Designing a minibinder for a required for excision 1-B domain protein

This mostly helical site mixes oily and aromatic side chains with glutamines, lysines and glutamates. A binder must cover the nonpolar patches without stranding polar groups away from water. The target is the required for excision 1-B domain-containing protein of Syngnathinae.

Target sequence: MVSTDFKALIQRFYQLQSERLETYRLLEEGHEAYLRTGPQYDFEHYKQLVHQITLAFSGISKELLDIKDKFRLRLDRPDLSEHVDELQCKEKHKLQLTAQLQLARQRAQDHPDEQDACQETIQHLKRGIIKTHEALSEIMQDFKYDSEESD

Starting binder, with 94 residues and four helices: DDEDELREFLEELRDVEFDEDDEREQFLMVFIILELFLYWAPPEDDDIAEEIEEDYERIFEILERDDLDEEDIEEAQRLYRRMVNGIIELVERQ

Folding the sequences together gives this model.
Amino acid sequence: MVSTDFKALIQRFYQLQSERLETYRLLEEGHEAYLRTGPQYDFEHYKQLVHQITLAFSGISKELLDIKDKFRLRLDRPDLSEHVDELQCKEKHKLQLTAQLQLARQRAQDHPDEQDACQETIQHLKRGIIKTHEALSEIMQDFKYDSEESD
Amino acid sequence: DDEDELREFLEELRDVEFDEDDEREQFLMVFIILELFLYWAPPEDDDIAEEIEEDYERIFEILERDDLDEEDIEEAQRLYRRMVNGIIELVERQ
Repeated sequence: MVSTDFKALIQRFYQLQSERLETYRLLEEGHEAYLRTGPQYDFEHYKQLVHQITLAFSGISKELLDIKDKFRLRLDRPDLSEHVDELQCKEKHKLQLTAQLQLARQRAQDHPDEQDACQETIQHLKRGIIKTHEALSEIMQDFKYDSEESD
Repeated sequence: DDEDELREFLEELRDVEFDEDDEREQFLMVFIILELFLYWAPPEDDDIAEEIEEDYERIFEILERDDLDEEDIEEAQRLYRRMVNGIIELVERQ
């Protein structure tokens, strides 16, 4: 019989991924709004948004660390714990690419004489984000398959 | 590998210099976006994250001034490099 703790951890894991997706959506919307304030950028509002986004990401990461440890140590499911590790590694890479994309987009707006080079960088970063999403999707499929086999 | 790429990216950001006549808006954006990387800080790293936050706020206070002199810019740059080195340390502990 699958324990109530196991099902609760699985449900919380999926809820945290949903919260992370919403957090990225808010960051993207805020960055778009920030870019529209240029060339007199509203740094104060964007700084406040980034702070709130960072708190949200930090909370999600701390809970995922707890879930990872519980899978490995309490539930004897190192396979699920490893999937959480793989997910967090790829999410760290996604954050790097997101930051690089934001910097590239502002540079493109601020330096029209560099427009062709900036657009090449932007497209490269967008392709990297797509590849990262594909890797995340594969990890999520593996997690789902392994968690449902024991259910 | 992805962790090598992140370190290289952060080291590139560490080398960015403030230039009040040019690239000011890009530097401020770099400065703001660096906070996102605190999201990997575990609870046992709170002292380092707190020092980064203090450096962040002090740099921002300096850079908001209308009449920056050369000493202000040098201090902001020193704090900025220290802050980025702290961020690299936090992300590598994971």

All structures and outcomes here are computed predictions, and none is an experimental measurement. Each trial mutates the running best binder. Residues written in full belong to the binder, and three-letter names belong to the target unless marked otherwise.

Q: Trial 1 changes phenylalanine 37 to leucine and tyrosine 39 to valine in helix 2. The phenylalanine touches Leu95, Gln96 and Ala99, the tyrosine Phe57, Ser58, Ser61 and Leu95. What happens?

A: The variant comes out behind in the prediction. Valine reaches Thr54, Phe57 and Leu95, but leucine finds no lasting partner, so lost packing may be the cost.

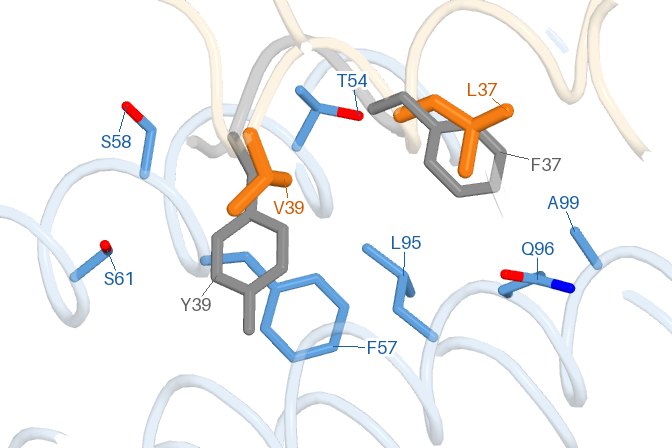
Valine 39 and leucine 37 near Phe57 and Leu95, with old side chains gray, new ones orange and target residues blue. These views use one predicted model apiece and draw its polar contacts as dashes; the text follows the consensus of the predictions, so the two can differ.

Q: Trial 2 changes leucine 13 to tyrosine in helix 1 and phenylalanine 60 to serine in helix 3. The leucine grazes Leu103, and the phenylalanine lies against Lys47. How does it fare?

A: It falls far behind. Tyrosine rests on Leu103 and serine hydrogen-bonds to Lys47, but packing elsewhere on Tyr46, Lys92 and Ala99 is reduced, perhaps outweighing those gains.

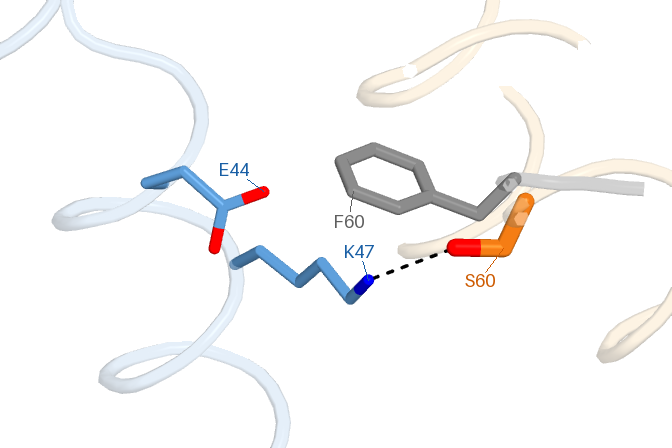
Phenylalanine 60 to serine, with Glu44 and Lys47.

Q: Trial 3 changes glutamate 25 to tryptophan and leucine 38 to glutamine in helix 2. The glutamate touches Tyr41 and Phe43 and has a backbone hydrogen bond with Gln106, while the leucine skims Thr54. What follows?

A: The prediction puts it far behind, with no reliable placement on the target. Tryptophan may be too bulky here.

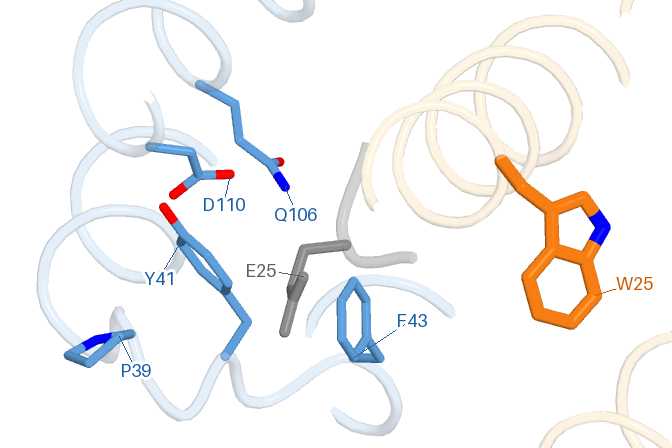
Glutamate 25 to tryptophan, overlaid on the earlier pose near Tyr41 and Phe43.

Q: Trial 4 changes glutamine 26 to valine and tyrosine 39 to aspartate in helix 2. The glutamine brushes Leu103, Gln106, Arg107 and Asp110, and the tyrosine meets Phe57 and Leu95. What results?

A: This pair lands far behind, and its docking is uncertain. Burying a carboxylate beside nonpolar residues is probably costly.

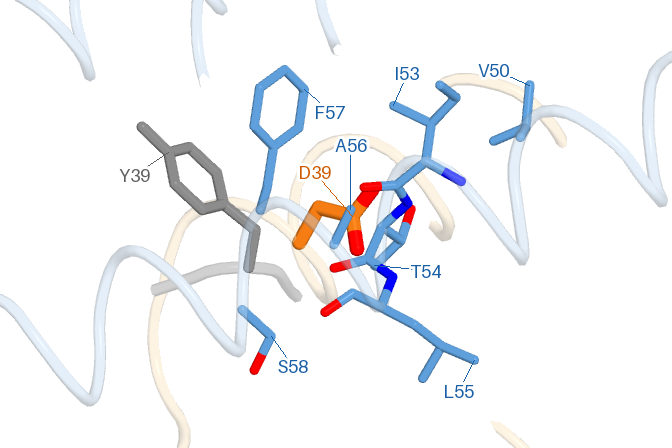
Tyrosine 39 to aspartate, overlaid on the earlier pose near Thr54 and Phe57.

Q: Trial 5 changes methionine 29 to leucine and phenylalanine 37 to methionine. From helix 2, methionine 29 reaches Tyr34, Tyr46, Gln102, Leu103 and Gln106, while the ring covers Leu95, Gln96 and Ala99. How does it compare?

A: It comes out far behind. Neither replacement holds a steady contact, suggesting that shape matters as well as oiliness.

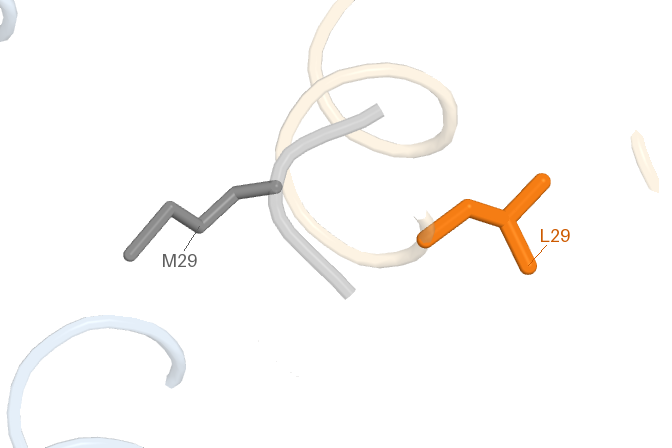
Methionine 29 to leucine, with the old binder overlaid on the new pose.

Q: Trial 6 changes methionine 29 to phenylalanine and tyrosine 39 to lysine, where the originals meet Tyr34 and Phe57 respectively. What happens?

A: The design trails far behind, without a dependable pose. A rigid ring may not fit where methionine bends, and lysine brings charge to a nonpolar patch.

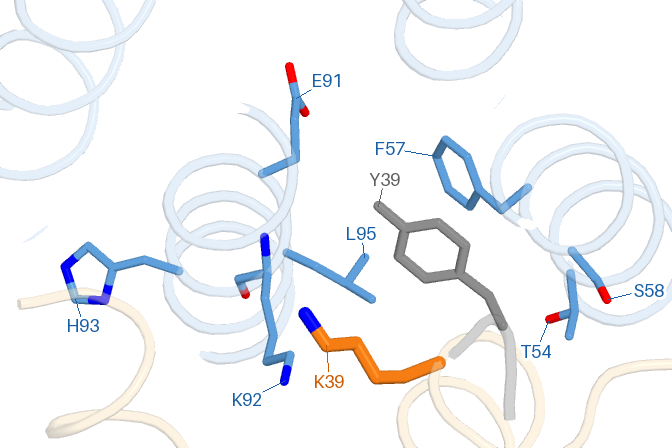
Tyrosine 39 to lysine, overlaid on the earlier pose near Phe57 and Leu95.

Q: Trial 7 changes leucine 6 to asparagine in helix 1 and leucine 36 to isoleucine in helix 2. The first touches Lys92 and Gln96, the second Val50 and Leu95. Where does it land?

A: Far behind, with no trustworthy complex predicted. Asparagine gives up nonpolar surface, and isoleucine branches closer to the backbone. Either could disturb packing.

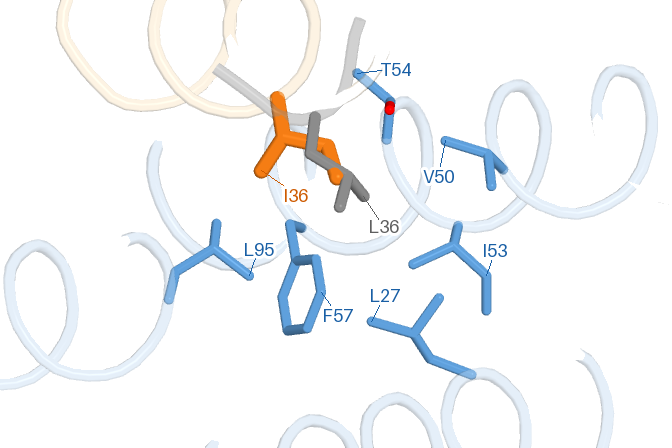
Leucine 36 to isoleucine, with Val50 and Leu95.

Q: Trial 8 changes glutamate 5 to histidine in helix 1 and tryptophan 40 to aspartate in helix 2. The glutamate has a backbone hydrogen bond with Gln96, and the tryptophan lies against Glu91 and Lys92. What follows?

A: It drops far behind and cannot be placed confidently. Aspartate removes a broad ring and may repel Glu91.

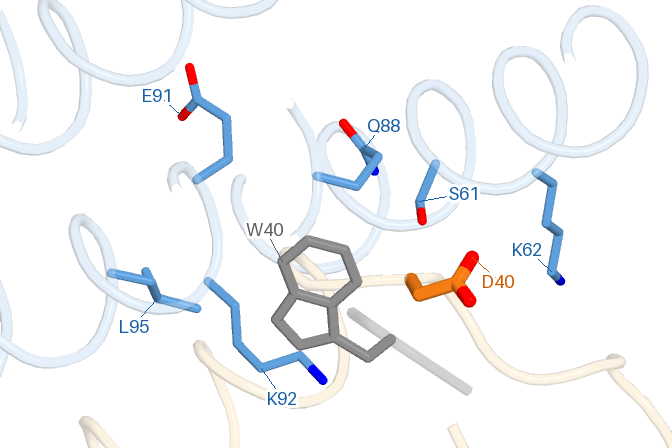
Tryptophan 40 to aspartate, overlaid on the earlier pose near Glu91 and Lys92.

Q: Trial 9 changes methionine 29 to aspartate and glutamine 94 to aspartate. The methionine nestles among Tyr34, Tyr46 and Leu103, while the terminal glutamine grazes Lys92. What results?

A: The variant finishes far behind, its pose unresolved. Methionine's pocket probably cannot compensate a charge for losing water.

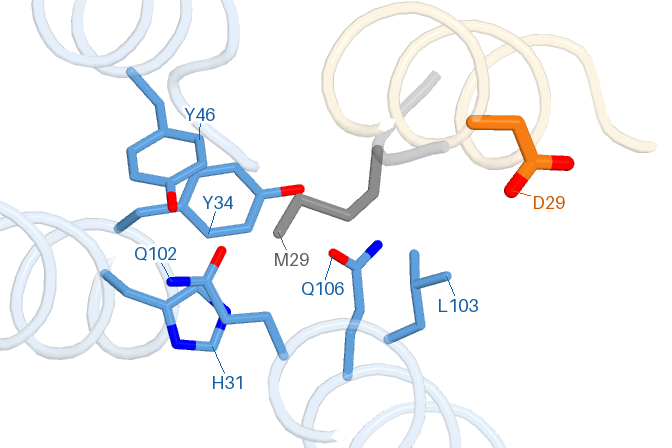
Methionine 29 to aspartate, overlaid on the earlier pose near Tyr34 and Tyr46.

Q: Trial 10 changes glutamate 23 to alanine in a loop and leucine 36 to lysine. The glutamate forms a salt bridge with Arg107, and the leucine contacts Val50 and Leu95. How does it fare?

A: It comes out far behind, with no convincing placement. Losing the bridge, burying lysine, or both could explain this.

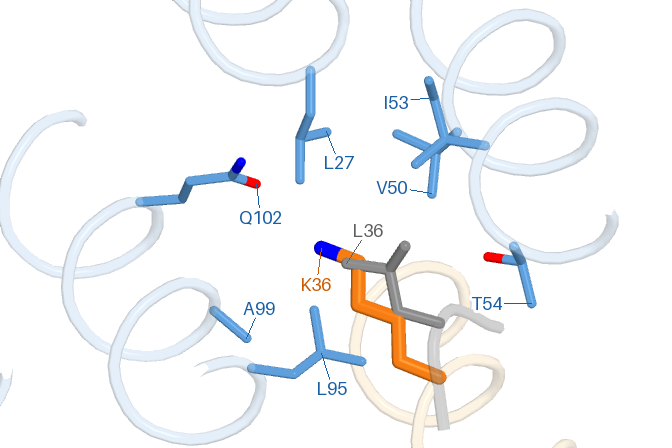
Leucine 36 to lysine, with Val50 and Leu95.

Q: Trial 11 changes aspartate 2 to leucine and phenylalanine 9 to methionine in helix 1. The aspartate pairs with Lys90 and touches His93, while the ring covers Gln96, Ala99, Gln100 and Leu103. What happens?

A: The prediction leaves it far behind and its position in doubt. The charge pair and flat ring may help seat this helix.

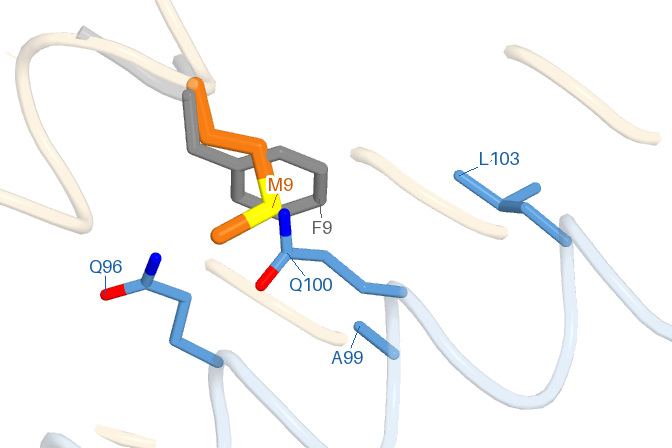
Phenylalanine 9 to methionine, overlaid on the earlier pose near Gln96 and Leu103.

Q: Trial 12 changes tyrosine 56 to phenylalanine in helix 3 and glutamine 77 to glutamate in helix 4. The tyrosine leans on Lys47, and the glutamine has no regular target partner. How does it compare?

A: It comes out behind, so the starting design remains the running best. Phenylalanine still meets Lys47 and glutamate stays unengaged, leaving the result unexplained by contacts.

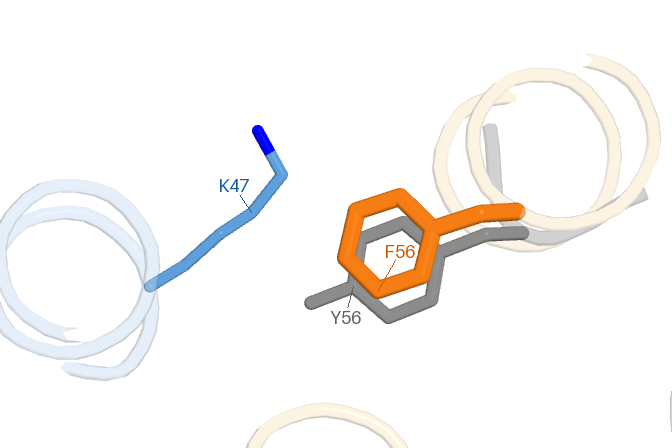
Tyrosine 56 to phenylalanine, with Lys47.

Q: Trial 13 changes glutamine 26 to phenylalanine and tyrosine 39 to valine. The glutamine only brushes Leu103 and its neighbours, while the tyrosine spans Phe57, Ser58, Ser61 and Leu95. What follows?

A: This design comes out ahead in the prediction, and both mutations carry forward. Phenylalanine settles on Leu103, valine on Thr54 and Phe57, and the binder's loop residue Pro43 on Leu65. Added nonpolar contact plausibly helps. The same valine appeared in trial 1, which fell behind, so its companion mutation matters, but neither change is tested alone.

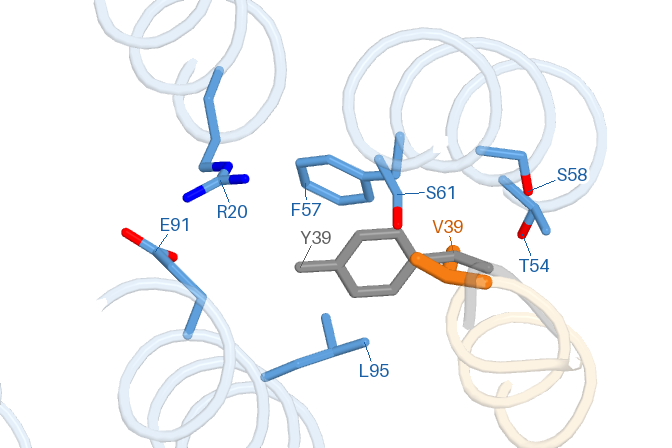
Tyrosine 39 to valine, with Thr54 and Phe57.

Q: Trial 14 changes phenylalanine 60 to histidine and glutamate 64 to aspartate in helix 3. The ring rests on Lys47, and the glutamate sits near the similarly charged Glu44. What results?

A: The pair moves ahead and joins the running best. Histidine keeps the Lys47 packing, unlike serine earlier, and hydrogen-bonds to Glu44, so a polar ring may suit this charged spot. Aspartate remains near Glu44, and its contribution cannot be separated.

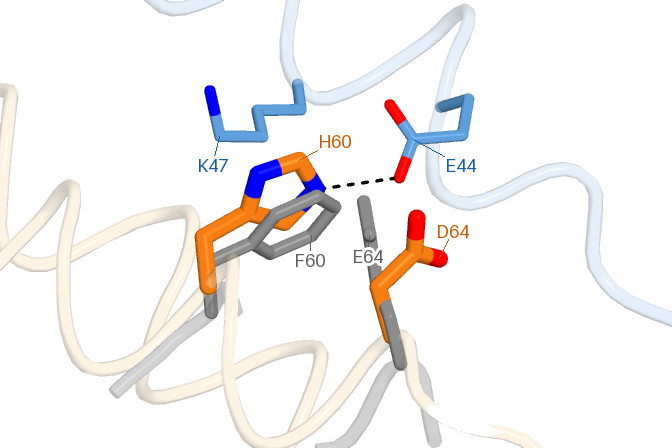
Phenylalanine 60 to histidine and glutamate 64 to aspartate, with Glu44 and Lys47.

Q: Trial 15 changes leucine 6 to phenylalanine and, in helix 2, valine 30 to serine. The leucine touches Lys92 and Gln96, the valine Leu103. Where does it land?

A: About level, and neither mutation is kept. Phenylalanine preserves leucine's contacts. Serine scarcely reaches Leu103, but the binder's Ile33 now does, perhaps compensating.

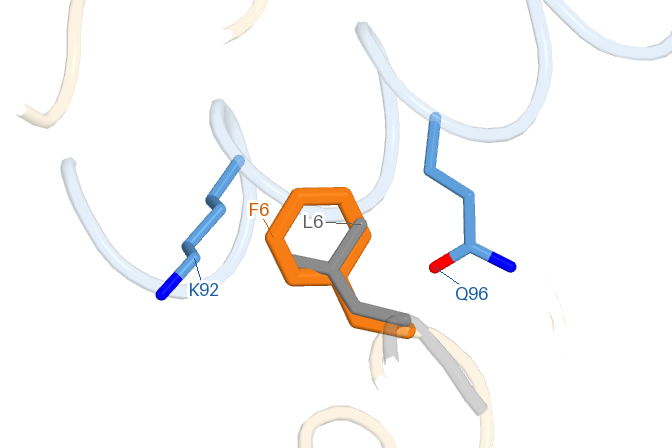
Leucine 6 to phenylalanine, with Lys92 and Gln96.

Q: Trial 16 changes glutamate 25 to proline and tryptophan 40 to tyrosine. The glutamate contacts Tyr41, Phe43 and Gln106, the tryptophan Glu91, Lys92 and now Leu95. How does it fare?

A: It falls far behind the running best. Tyrosine keeps tryptophan's partners and adds Ser61, but proline retains only Tyr41, and the binder loses its Leu65 contact and Glu44 hydrogen bond. Proline's constrained backbone may shift helix 2, though either mutation could be responsible.

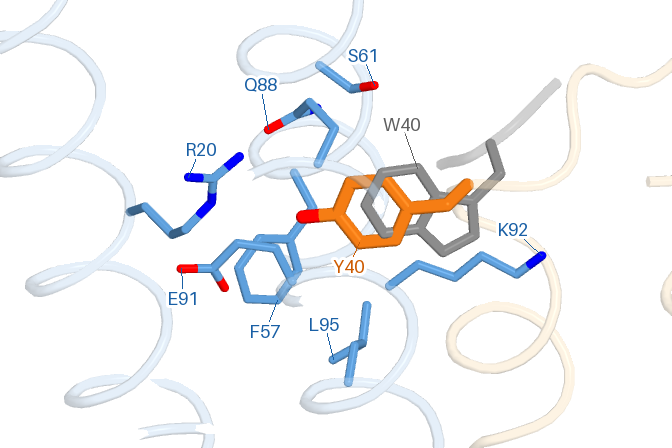
Tryptophan 40 to tyrosine, with Ser61, Glu91 and Lys92.

The best design overall comes from trial 14 and carries phenylalanine 26, valine 39, histidine 60 and aspartate 64: DDEDELREFLEELRDVEFDEDDEREFFLMVFIILELFLVWAPPEDDDIAEEIEEDYERIHEILDRDDLDEEDIEEAQRLYRRMVNGIIELVERQ

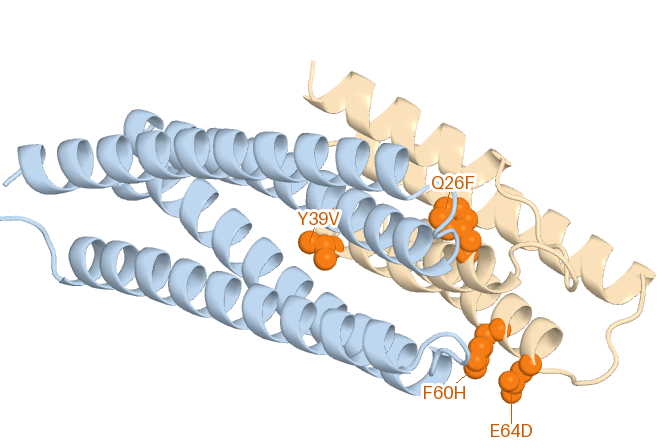
The final complex, with the target pale blue, the binder pale orange and mutated side chains as orange spheres.

The predictions favor a closely fitted, nonpolar face on helix 2: flexible methionine 29 between Tyr34 and Tyr46, leucine 36 against Val50 and Leu95, aromatic rings at binder positions 26, 37 and 40, and an uncharged residue at 39. Helix 1 adds phenylalanine 9 and a nonpolar side chain at position 6. Around this core, the favored design keeps salt bridges to Lys90 and Arg107 and offers a polar ring to Glu44 and Lys47.

They disfavor designs with charge at binder positions 29, 36, 39 or 40, reshaped side chains at 29, 36 or 37, or tryptophan or proline at 25. Because every trial pairs mutations, these single-position preferences remain inferences.